Substitutions in a nanobody against a SnoaL-like protein

The target is a SnoaL-like protein from Nocardiopsaceae: MNESALPAHRDPAEAARELFRRHTAALAARDLDRVVANYEEDAVIVRFDTVARGRAEIRAFFDRYLALDPEPRAAVAVNVTEDVVTYHVRLRLDGEPVDGFGTLVLRNGRFWRQTAAFVPAVIAGSGDSRRGPAH

The starting nanobody, numbered sequentially along its chain: QVQLVETGGGLVQAGGSLRLSCATSGFTISSYVMGWYRQAPGKERELVASISRRGRTNYADSVKGRFTISRDNAKNTISLEMNSLKPDDTAVYYCNIIDRYNFGFENWGQGTQVTVSS

Predicted starting complex, target first:
């Protein structure tokens, strides 16, 4: 069996980008086993409101994320090095537009550290034609 | 001050039914996705059911088809109807919000114990 469609596995930046792609695909499929498998056993996700340490807490984190019925809209920016992915994405959470920002640090081909934040869409008051919530 | 008060638990035989209720105060549930969680001894608290502001529901695979979450925004309550209960459903059950920026209040309620005997 040959997985010839894989990017060059000796190119660390391409491997990091591929992992990010698999991660976002697993989330879109709501496949939490695959989502959690992308993380190191001792991985940590840090948000302003919470910290998830280890795969069990990371699974609980993503259970709650998926309960918001996320709908991806755009990858505004994704920058990659051999072991860092930084991203700015737009999505809807519970029907509302948000900007998502984060950084993923890789170790051993998996996510080891992650920061993440969702904020109200940056230009919601100027670029959103809906009567959206004011903050 | 936010309060979450879970009631309706008890001891029930396998195959039985219970209906849990969560009375909330200090916030308006109509603004949030609401969730029911459970925690068995020695295990992590897990989300078992959620209901969006518009009424869309999600269930953990282990309870799908047996549990039904509902909300009553006028009474500021959410409920969990549990049917065909199994011993593996034995846990303390909790409610909380699920928010875009803040996944839950840090101050959980005391929960309500559900015990399913074989």
């Amino acid at each position: 069996m040959n997985e010839s469609a894989l990017p060059a596995h000796r190119d660390p930046a391409e491997a990091a980008r591929e992992l990010f792609r698999r991660h976002t695909a697993a989330l879109a499929a709501r496949d939490l086993d695959r989502v959690v498998a992308n993380y190191e056993e001792d991985a940590v996700i840090v948000r302003f409101d919470t910290v998830a340490r280890g795969r069990a807490e990371i699974r609980a984190f993503f259970d709650r994320y998926l309960a918001l019925d996320p709908e991806p809209r755009a990858a505004v920016a994704v920058n990659v090095t051999e072991d860092v992915v930084t991203y700015h994405v737009r999505l809807r959470l519970d029907g509302e537009p948000v900007d998502g920002f984060g950084t993923l640090v890789l170790r051993n081909g998996r996510f080891w550290r992650q920061t993440a934040a969702f904020v109200p869409a940056v230009i919601a008051g100027s670029g959103d034609s809906r009567r959206g919530p004011a903050h | 001050q936010v309060q979450l008060v879970e009631t309706g638990g008890g001891l029930v035989q396998a195959g039985g039914s219970l209906r849990l209720s969560c009375a909330t105060s200090g916030f308006t549930i109509s603004s949030y996705v609401m969730g029911w969680y459970r925690q068995a001894p020695g295990k992590e608290r897990e989300l078992v059911a959620s209901i969006s502001r518009r009424g869309r529901t999600n269930y953990a695979d282990s309870v799908k088809g047996r549990f039904t979450i509902s909300r009553d925004n006028a009474k500021n309550t959410i409920s969990l109807e549990m049917n065909s209960l199994k011993p593996d459903d034995t846990a303390v059950y909790y409610c909380n919000i699920i928010d875009r920026y803040n996944f839950g209040f840090e101050n959980w309620g005391q929960g309500t114990q559900v015990t399913v005997s074989s």

All structures and changes in binding described here are computed predictions, and none has been measured.

Step 1. I98F replaces a CDR3 isoleucine that rests against the target's helical residues R64, A67 and L68. The variant is far less likely to bind, by the model, and the starting design remains the parent. No reliable complex emerges, so the cause is uncertain, but a rigid ring may not fit against this helix.

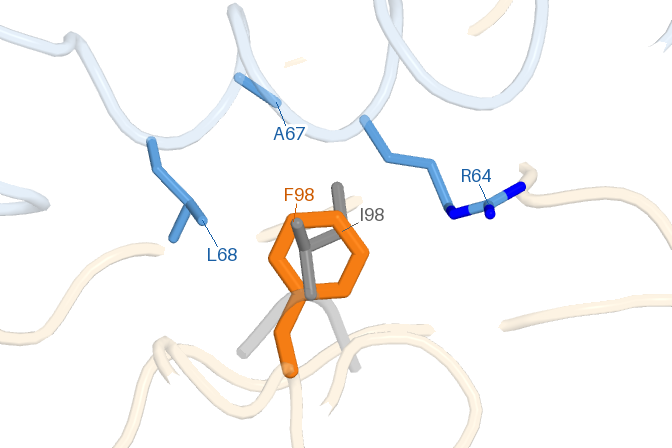
I98F beside target R64, A67 and L68, with the old side chain gray, the new one orange and target residues blue. In every panel, a dashed line is a polar contact in that particular model; the description keeps to bonds found in a majority of the models.

Step 2. S50Q in CDR2 comes with R100K in CDR3. The serine grazes target A67, while the arginine lies against target L93 and E96. The result is a much poorer predicted binder and is dropped. The model cannot place it with confidence, and either substitution could be responsible.

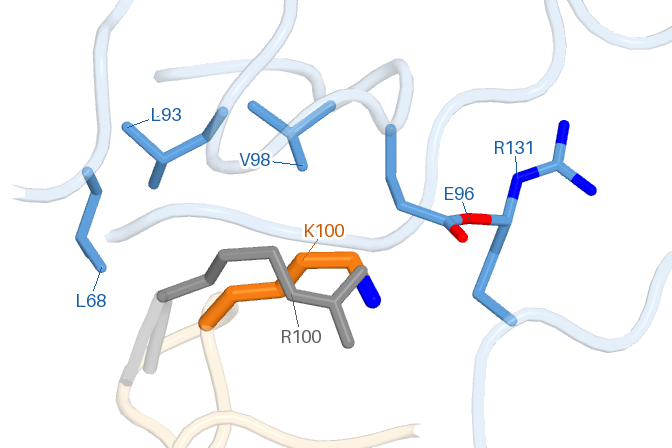
R100K with target L68, L93, E96 and V98.

Step 3. S50T and N58S alter CDR2, where S50 skims target A67 and N58 hydrogen-bonds to target R30. Predicted binding is poorer, so the parent stays. T50 now sits against A67, but S58 finds no lasting partner and binder V33 loses target L68. The added packing apparently does not offset these losses.

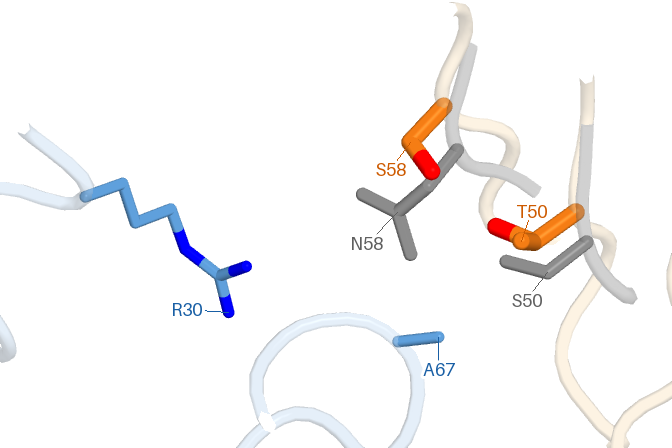
N58S and S50T with target R30 and A67.

Step 4. S52T adds a methyl group to a CDR2 serine that just reaches target D94. By the model, the variant is about as likely to bind as the parent, which is retained. T52 only brushes target A67, D69 and D94, probably too lightly to matter.

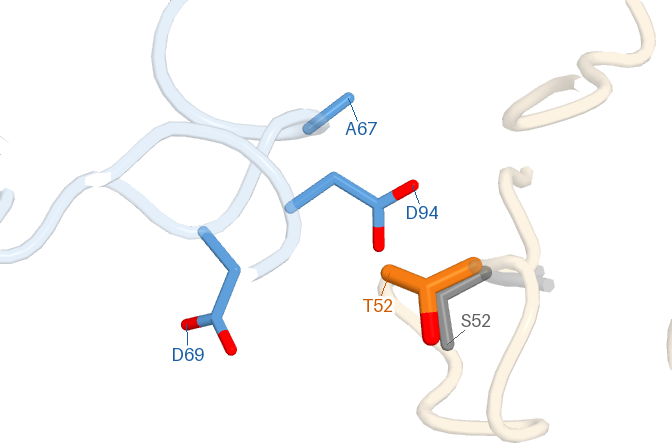
S52T near target A67, D69 and D94.

Step 5. Y101M and F103Y change the aromatic residues at the CDR3 interface. Y101 covers target V98, F118, V119 and P120, and F103 lies against target R47, F61, R64 and Y65; their backbones hydrogen-bond to target R47 and D49, respectively. The pair makes a poorer predicted binder and is discarded. M101 keeps the tyrosine's partners, but Y103 trades the phenylalanine's contacts for a hydrogen bond to the target F118 backbone, and binder L47 leaves target D63. The added hydroxyl may draw the ring out of position, though its effect is not isolated.

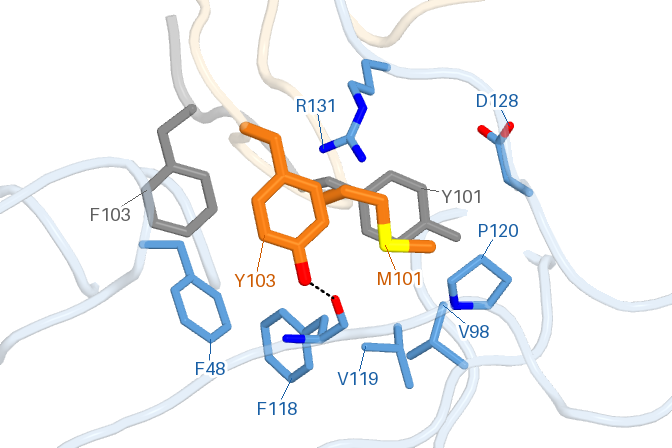
Y101M and F103Y with target F48, V98, F118, V119 and P120.

Step 6. Y101H puts a smaller, more polar ring where the tyrosine covers target V98, F118, V119 and P120. The model rates it less likely to bind, and tyrosine stays. H101 keeps V119, P120 and the backbone bond to target R47, but loses V98 and exchanges packing on F118 for a hydrogen bond to its backbone. Covering this hydrophobic patch seems worth more than the new bond.

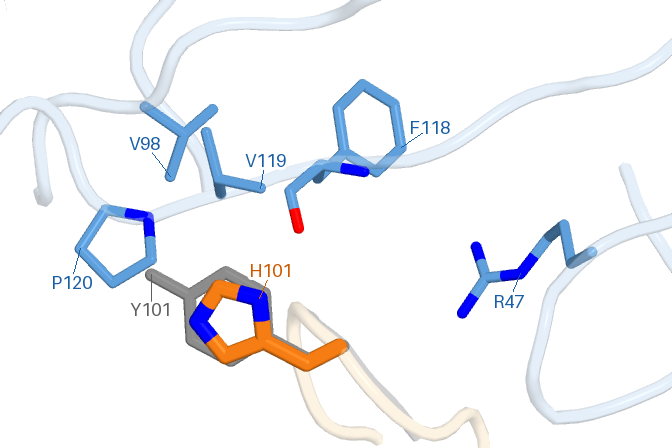
Y101H with target R47, V98, F118, V119 and P120.

Step 7. R53S removes a CDR2 arginine that forms salt bridges with target D94 and E96 and hydrogen-bonds to the D94 backbone. This is a better predicted binder and becomes the parent. S53 hydrogen-bonds to D94 through both backbone and side chain. Binder R100 gains hydrogen bonds to the backbone of target L93 and D94, while contact with target A67 passes from binder I98 to V33. A short polar residue may let the D94 loop settle closer, and exposed salt bridges often contribute little.

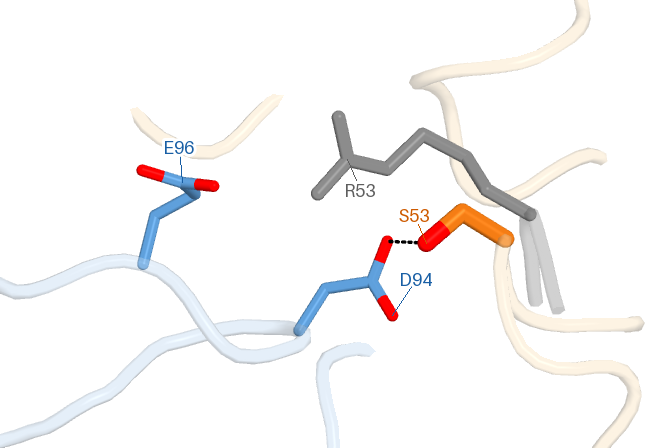
R53S with target D94 and E96.

Step 8. Y101G strips away the side chain covering target V98, F118, V119 and P120. Binding becomes far less likely, by the model, and the parent stands. G101 makes only glancing contact with target R47 and D49. Binder R100 loses its bonds to the target backbone and meets target L68, binder V33 leaves target A67, and binder D99 approaches the like-charged target D49. Lost packing and added flexibility probably unsettle CDR3 as a whole.

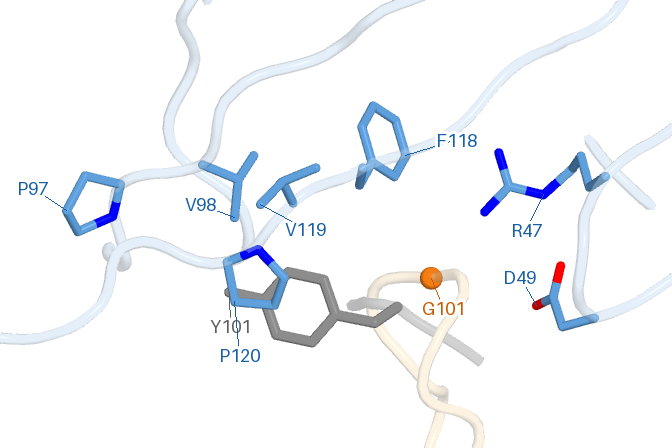
Y101G with target R47, D49, V98, F118, V119 and P120.

Step 9. Y101N offers a short amide to the hydrophobic patch that the tyrosine covers. The variant is a poorer predicted binder and is set aside. N101 hardly reaches target R47, D49 and F118, and binder R100 loses its bonds to the backbone of target L93 and D94, along with a salt bridge to D94. Asparagine is likely too small and polar to anchor the loop.

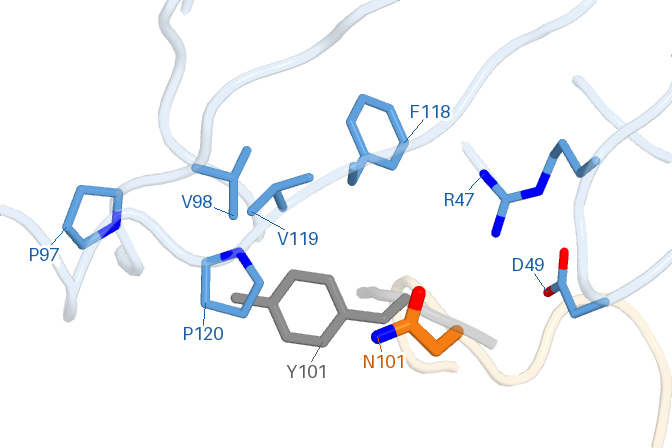
Y101N with target R47, D49, V98, F118, V119 and P120.

Step 10. S53F replaces the serine bonded to target D94, and D99A replaces a CDR3 aspartate at the edge of target L68. The model finds this variant much less likely to bind, so neither is kept. With no dependable pose, there are no contacts to explain the result. Phenylalanine lacks the hydroxyl and may crowd the D94 loop, but D99A could also contribute.

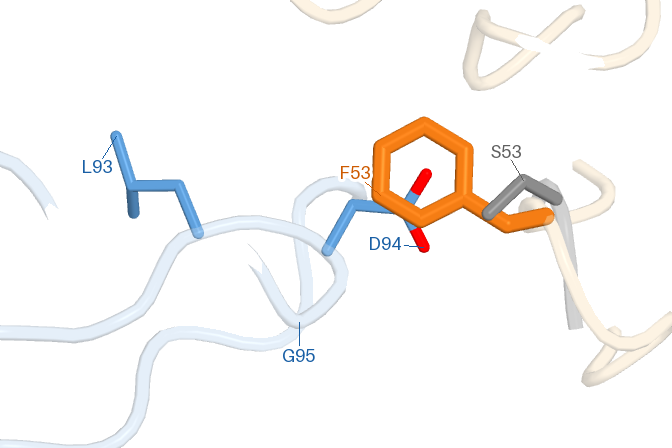
S53F laid onto the parent's pose, with target L93, D94 and G95.

Step 11. S53R restores arginine in place of the serine bonded to target D94, while N102H changes a CDR3 asparagine resting on target D49. A far poorer predicted binder results, and the parent is unchanged. R53 regains its salt bridges with target D94 and E96, but the contacts that binder V33 and R100 gained in step 7 disappear, and H102 only grazes D49. Reversing step 7 plausibly explains part of the drop, and histidine may add to it.

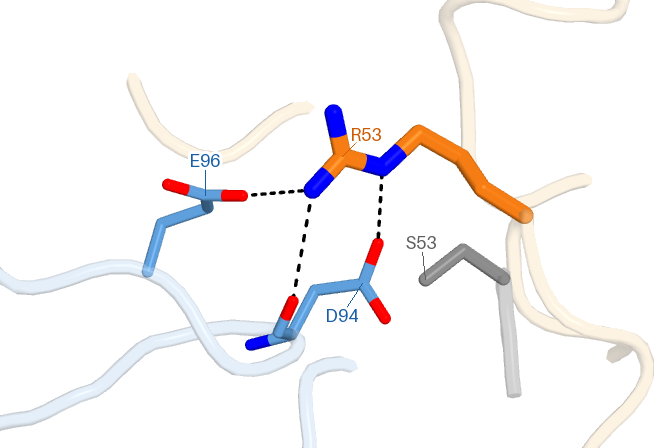
S53R with target D94 and E96.

Step 12. Y101Q puts a longer amide in place of the ring on target V98, F118, V119 and P120. It is less likely to bind, by the model, and is not carried forward. Q101 keeps the backbone bond to target R47 but packs only against P120, and binder R100 loses its bond to the target D94 backbone. Like the other lone replacements here, glutamine appears to cover too little of the patch.

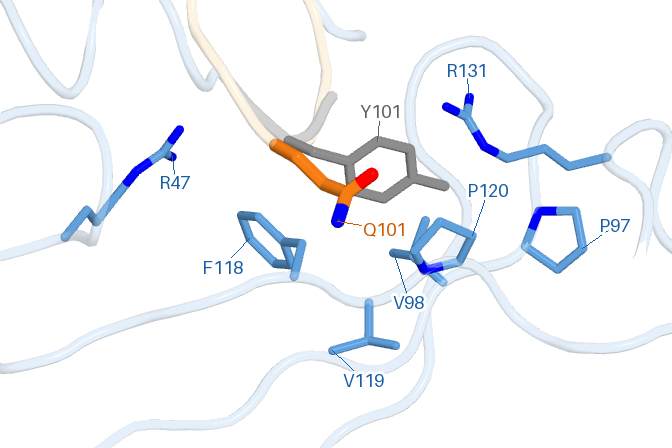
Y101Q with target R47, V98, F118, V119 and P120.

Step 13. V33A shrinks a CDR1 valine touching target A67, L68 and D94, and N58R replaces the CDR2 asparagine bonded to target R30. Together they give a better predicted binder, the new parent. The A33 backbone hydrogen-bonds to D94, while R58 forms a salt bridge with target D63 and lies along target L66. Binder I98 regains A67, although binder Y101 loses its bond to target R47 and binder N102 its packing on target D49. A closer fit at D94 and arginine's reach to the helix may both help, but their shares cannot be separated.

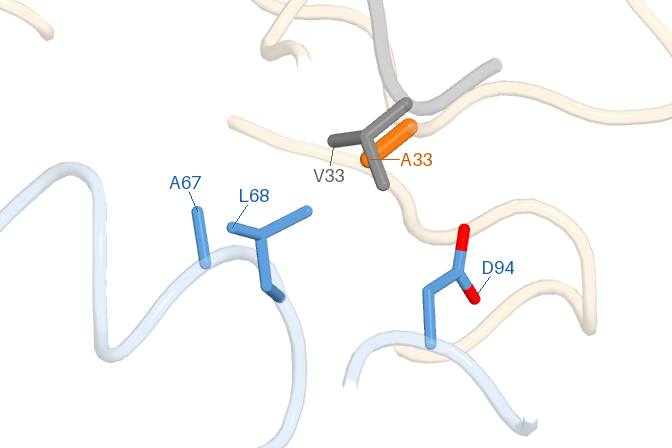
V33A with target A67, L68 and D94.

Step 14. S52T, D99L and F103L come together. S52 lightly touches target A67 and D94, and D99 skims target L68. F103 lies against target R47, F61, R64, Y65 and L68, with a backbone bond to target D49. By the model, the combination is more likely to bind, and it becomes the parent. T52 packs against D94, while L99 still only skims L68. L103 contacts target F61, R64 and F118, and its backbone bonds to D49 and R64. Binder R58 loses its salt bridge to target D63, and binder I98 loses A67. Leucine at 103 may seat the CDR3 backbone better, but no single substitution can be credited; S52T alone made little difference in an earlier parent.

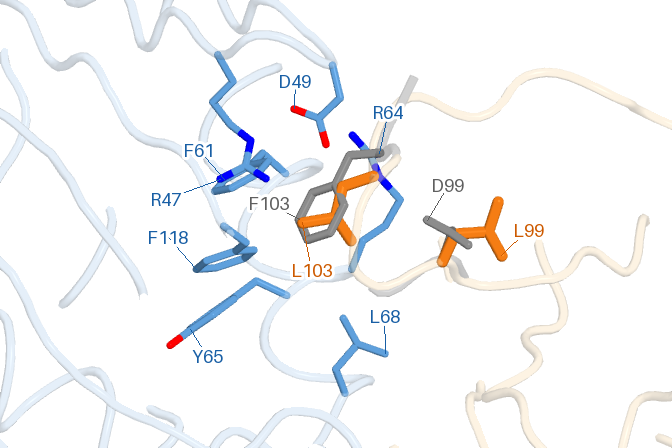
F103L and D99L with target D49, F61, R64, L68 and F118.

Step 15. Y32F removes the hydroxyl from a CDR1 tyrosine that scarcely meets target D94. It is paired with R56K, at a CDR2 arginine that rests on target D69 and forms a salt bridge with it. Predicted binding is essentially unchanged, and the parent is kept. K56 preserves those D69 contacts but sits near the positively charged target R30, while binder R58 recovers its salt bridge with target D63. These effects may roughly cancel.

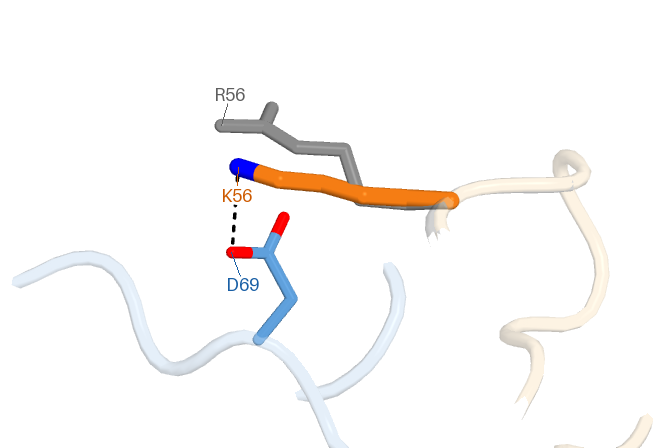
R56K with target D69.

Step 16. T52Y, Y101F and L103S alter the threonine against target D94, the tyrosine on the hydrophobic patch, and the leucine against target F61, R64 and F118. The variant is a much poorer predicted binder and is dropped. The model settles on no trustworthy complex. Bulk beside D94 and lost hydrophobic contact at binder position 103 are plausible causes, while the effect of Y101F alone remains unknown.

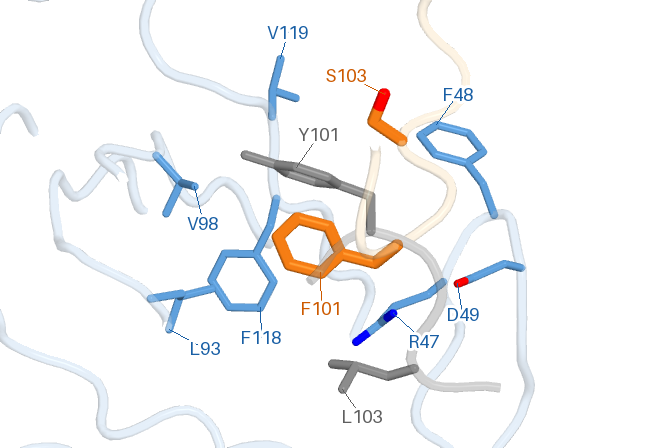
Y101F and L103S with target R47, D49, V98, F118 and V119.

The best design comes from step 14. It carries V33A, S52T, R53S, N58R, D99L and F103L, has a confidently modelled interface, and is a far better predicted binder than the start.

Its sequence: QVQLVETGGGLVQAGGSLRLSCATSGFTISSYAMGWYRQAPGKERELVASITSRGRTRYADSVKGRFTISRDNAKNTISLEMNSLKPDDTAVYYCNIILRYNLGFENWGQGTQVTVSS

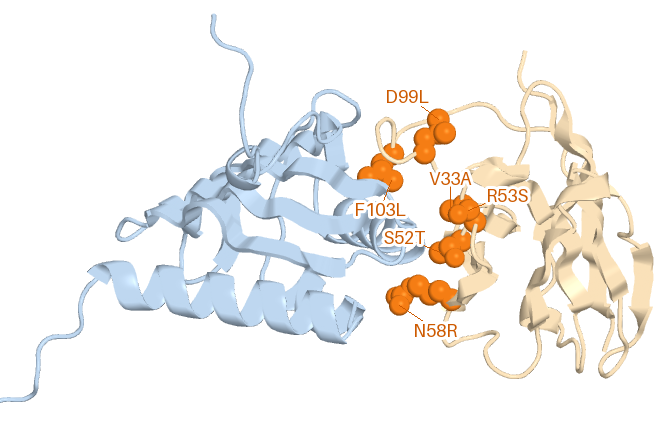
The whole final complex, with the target pale blue, the binder pale orange and side chains that differ from the start as orange spheres.

Against this target, the predictions favor hydrophobic anchors in CDR3. Binder Y101 covers target V98, F118, V119 and P120, and histidine, asparagine, glutamine and especially glycine all do worse there. Binder position 98 prefers isoleucine to phenylalanine against target R64 and L68. At binder position 103, leucine fits against target F61, R64 and F118, though the evidence comes from combined substitutions.

Around target D94, the predictions favor small residues and short-range hydrogen bonds. Binder S53 has the clearest support, while A33 and T52 belong to improved combinations and R100 holds the target loop's backbone. At the edge of the site, a positive side chain at binder position 56 pairs with target D69, and binder R58, S50 and L47 rest on target L66, A67 and D63, respectively.

The predictions argue against uncovering the hydrophobic patch, placing a ring at binder position 98, or keeping arginine at 53 for its salt bridges. More tentatively, since these changes come only in combinations, they also disfavor aromatic residues at binder positions 52 and 53 and hydroxyl-bearing side chains at 103.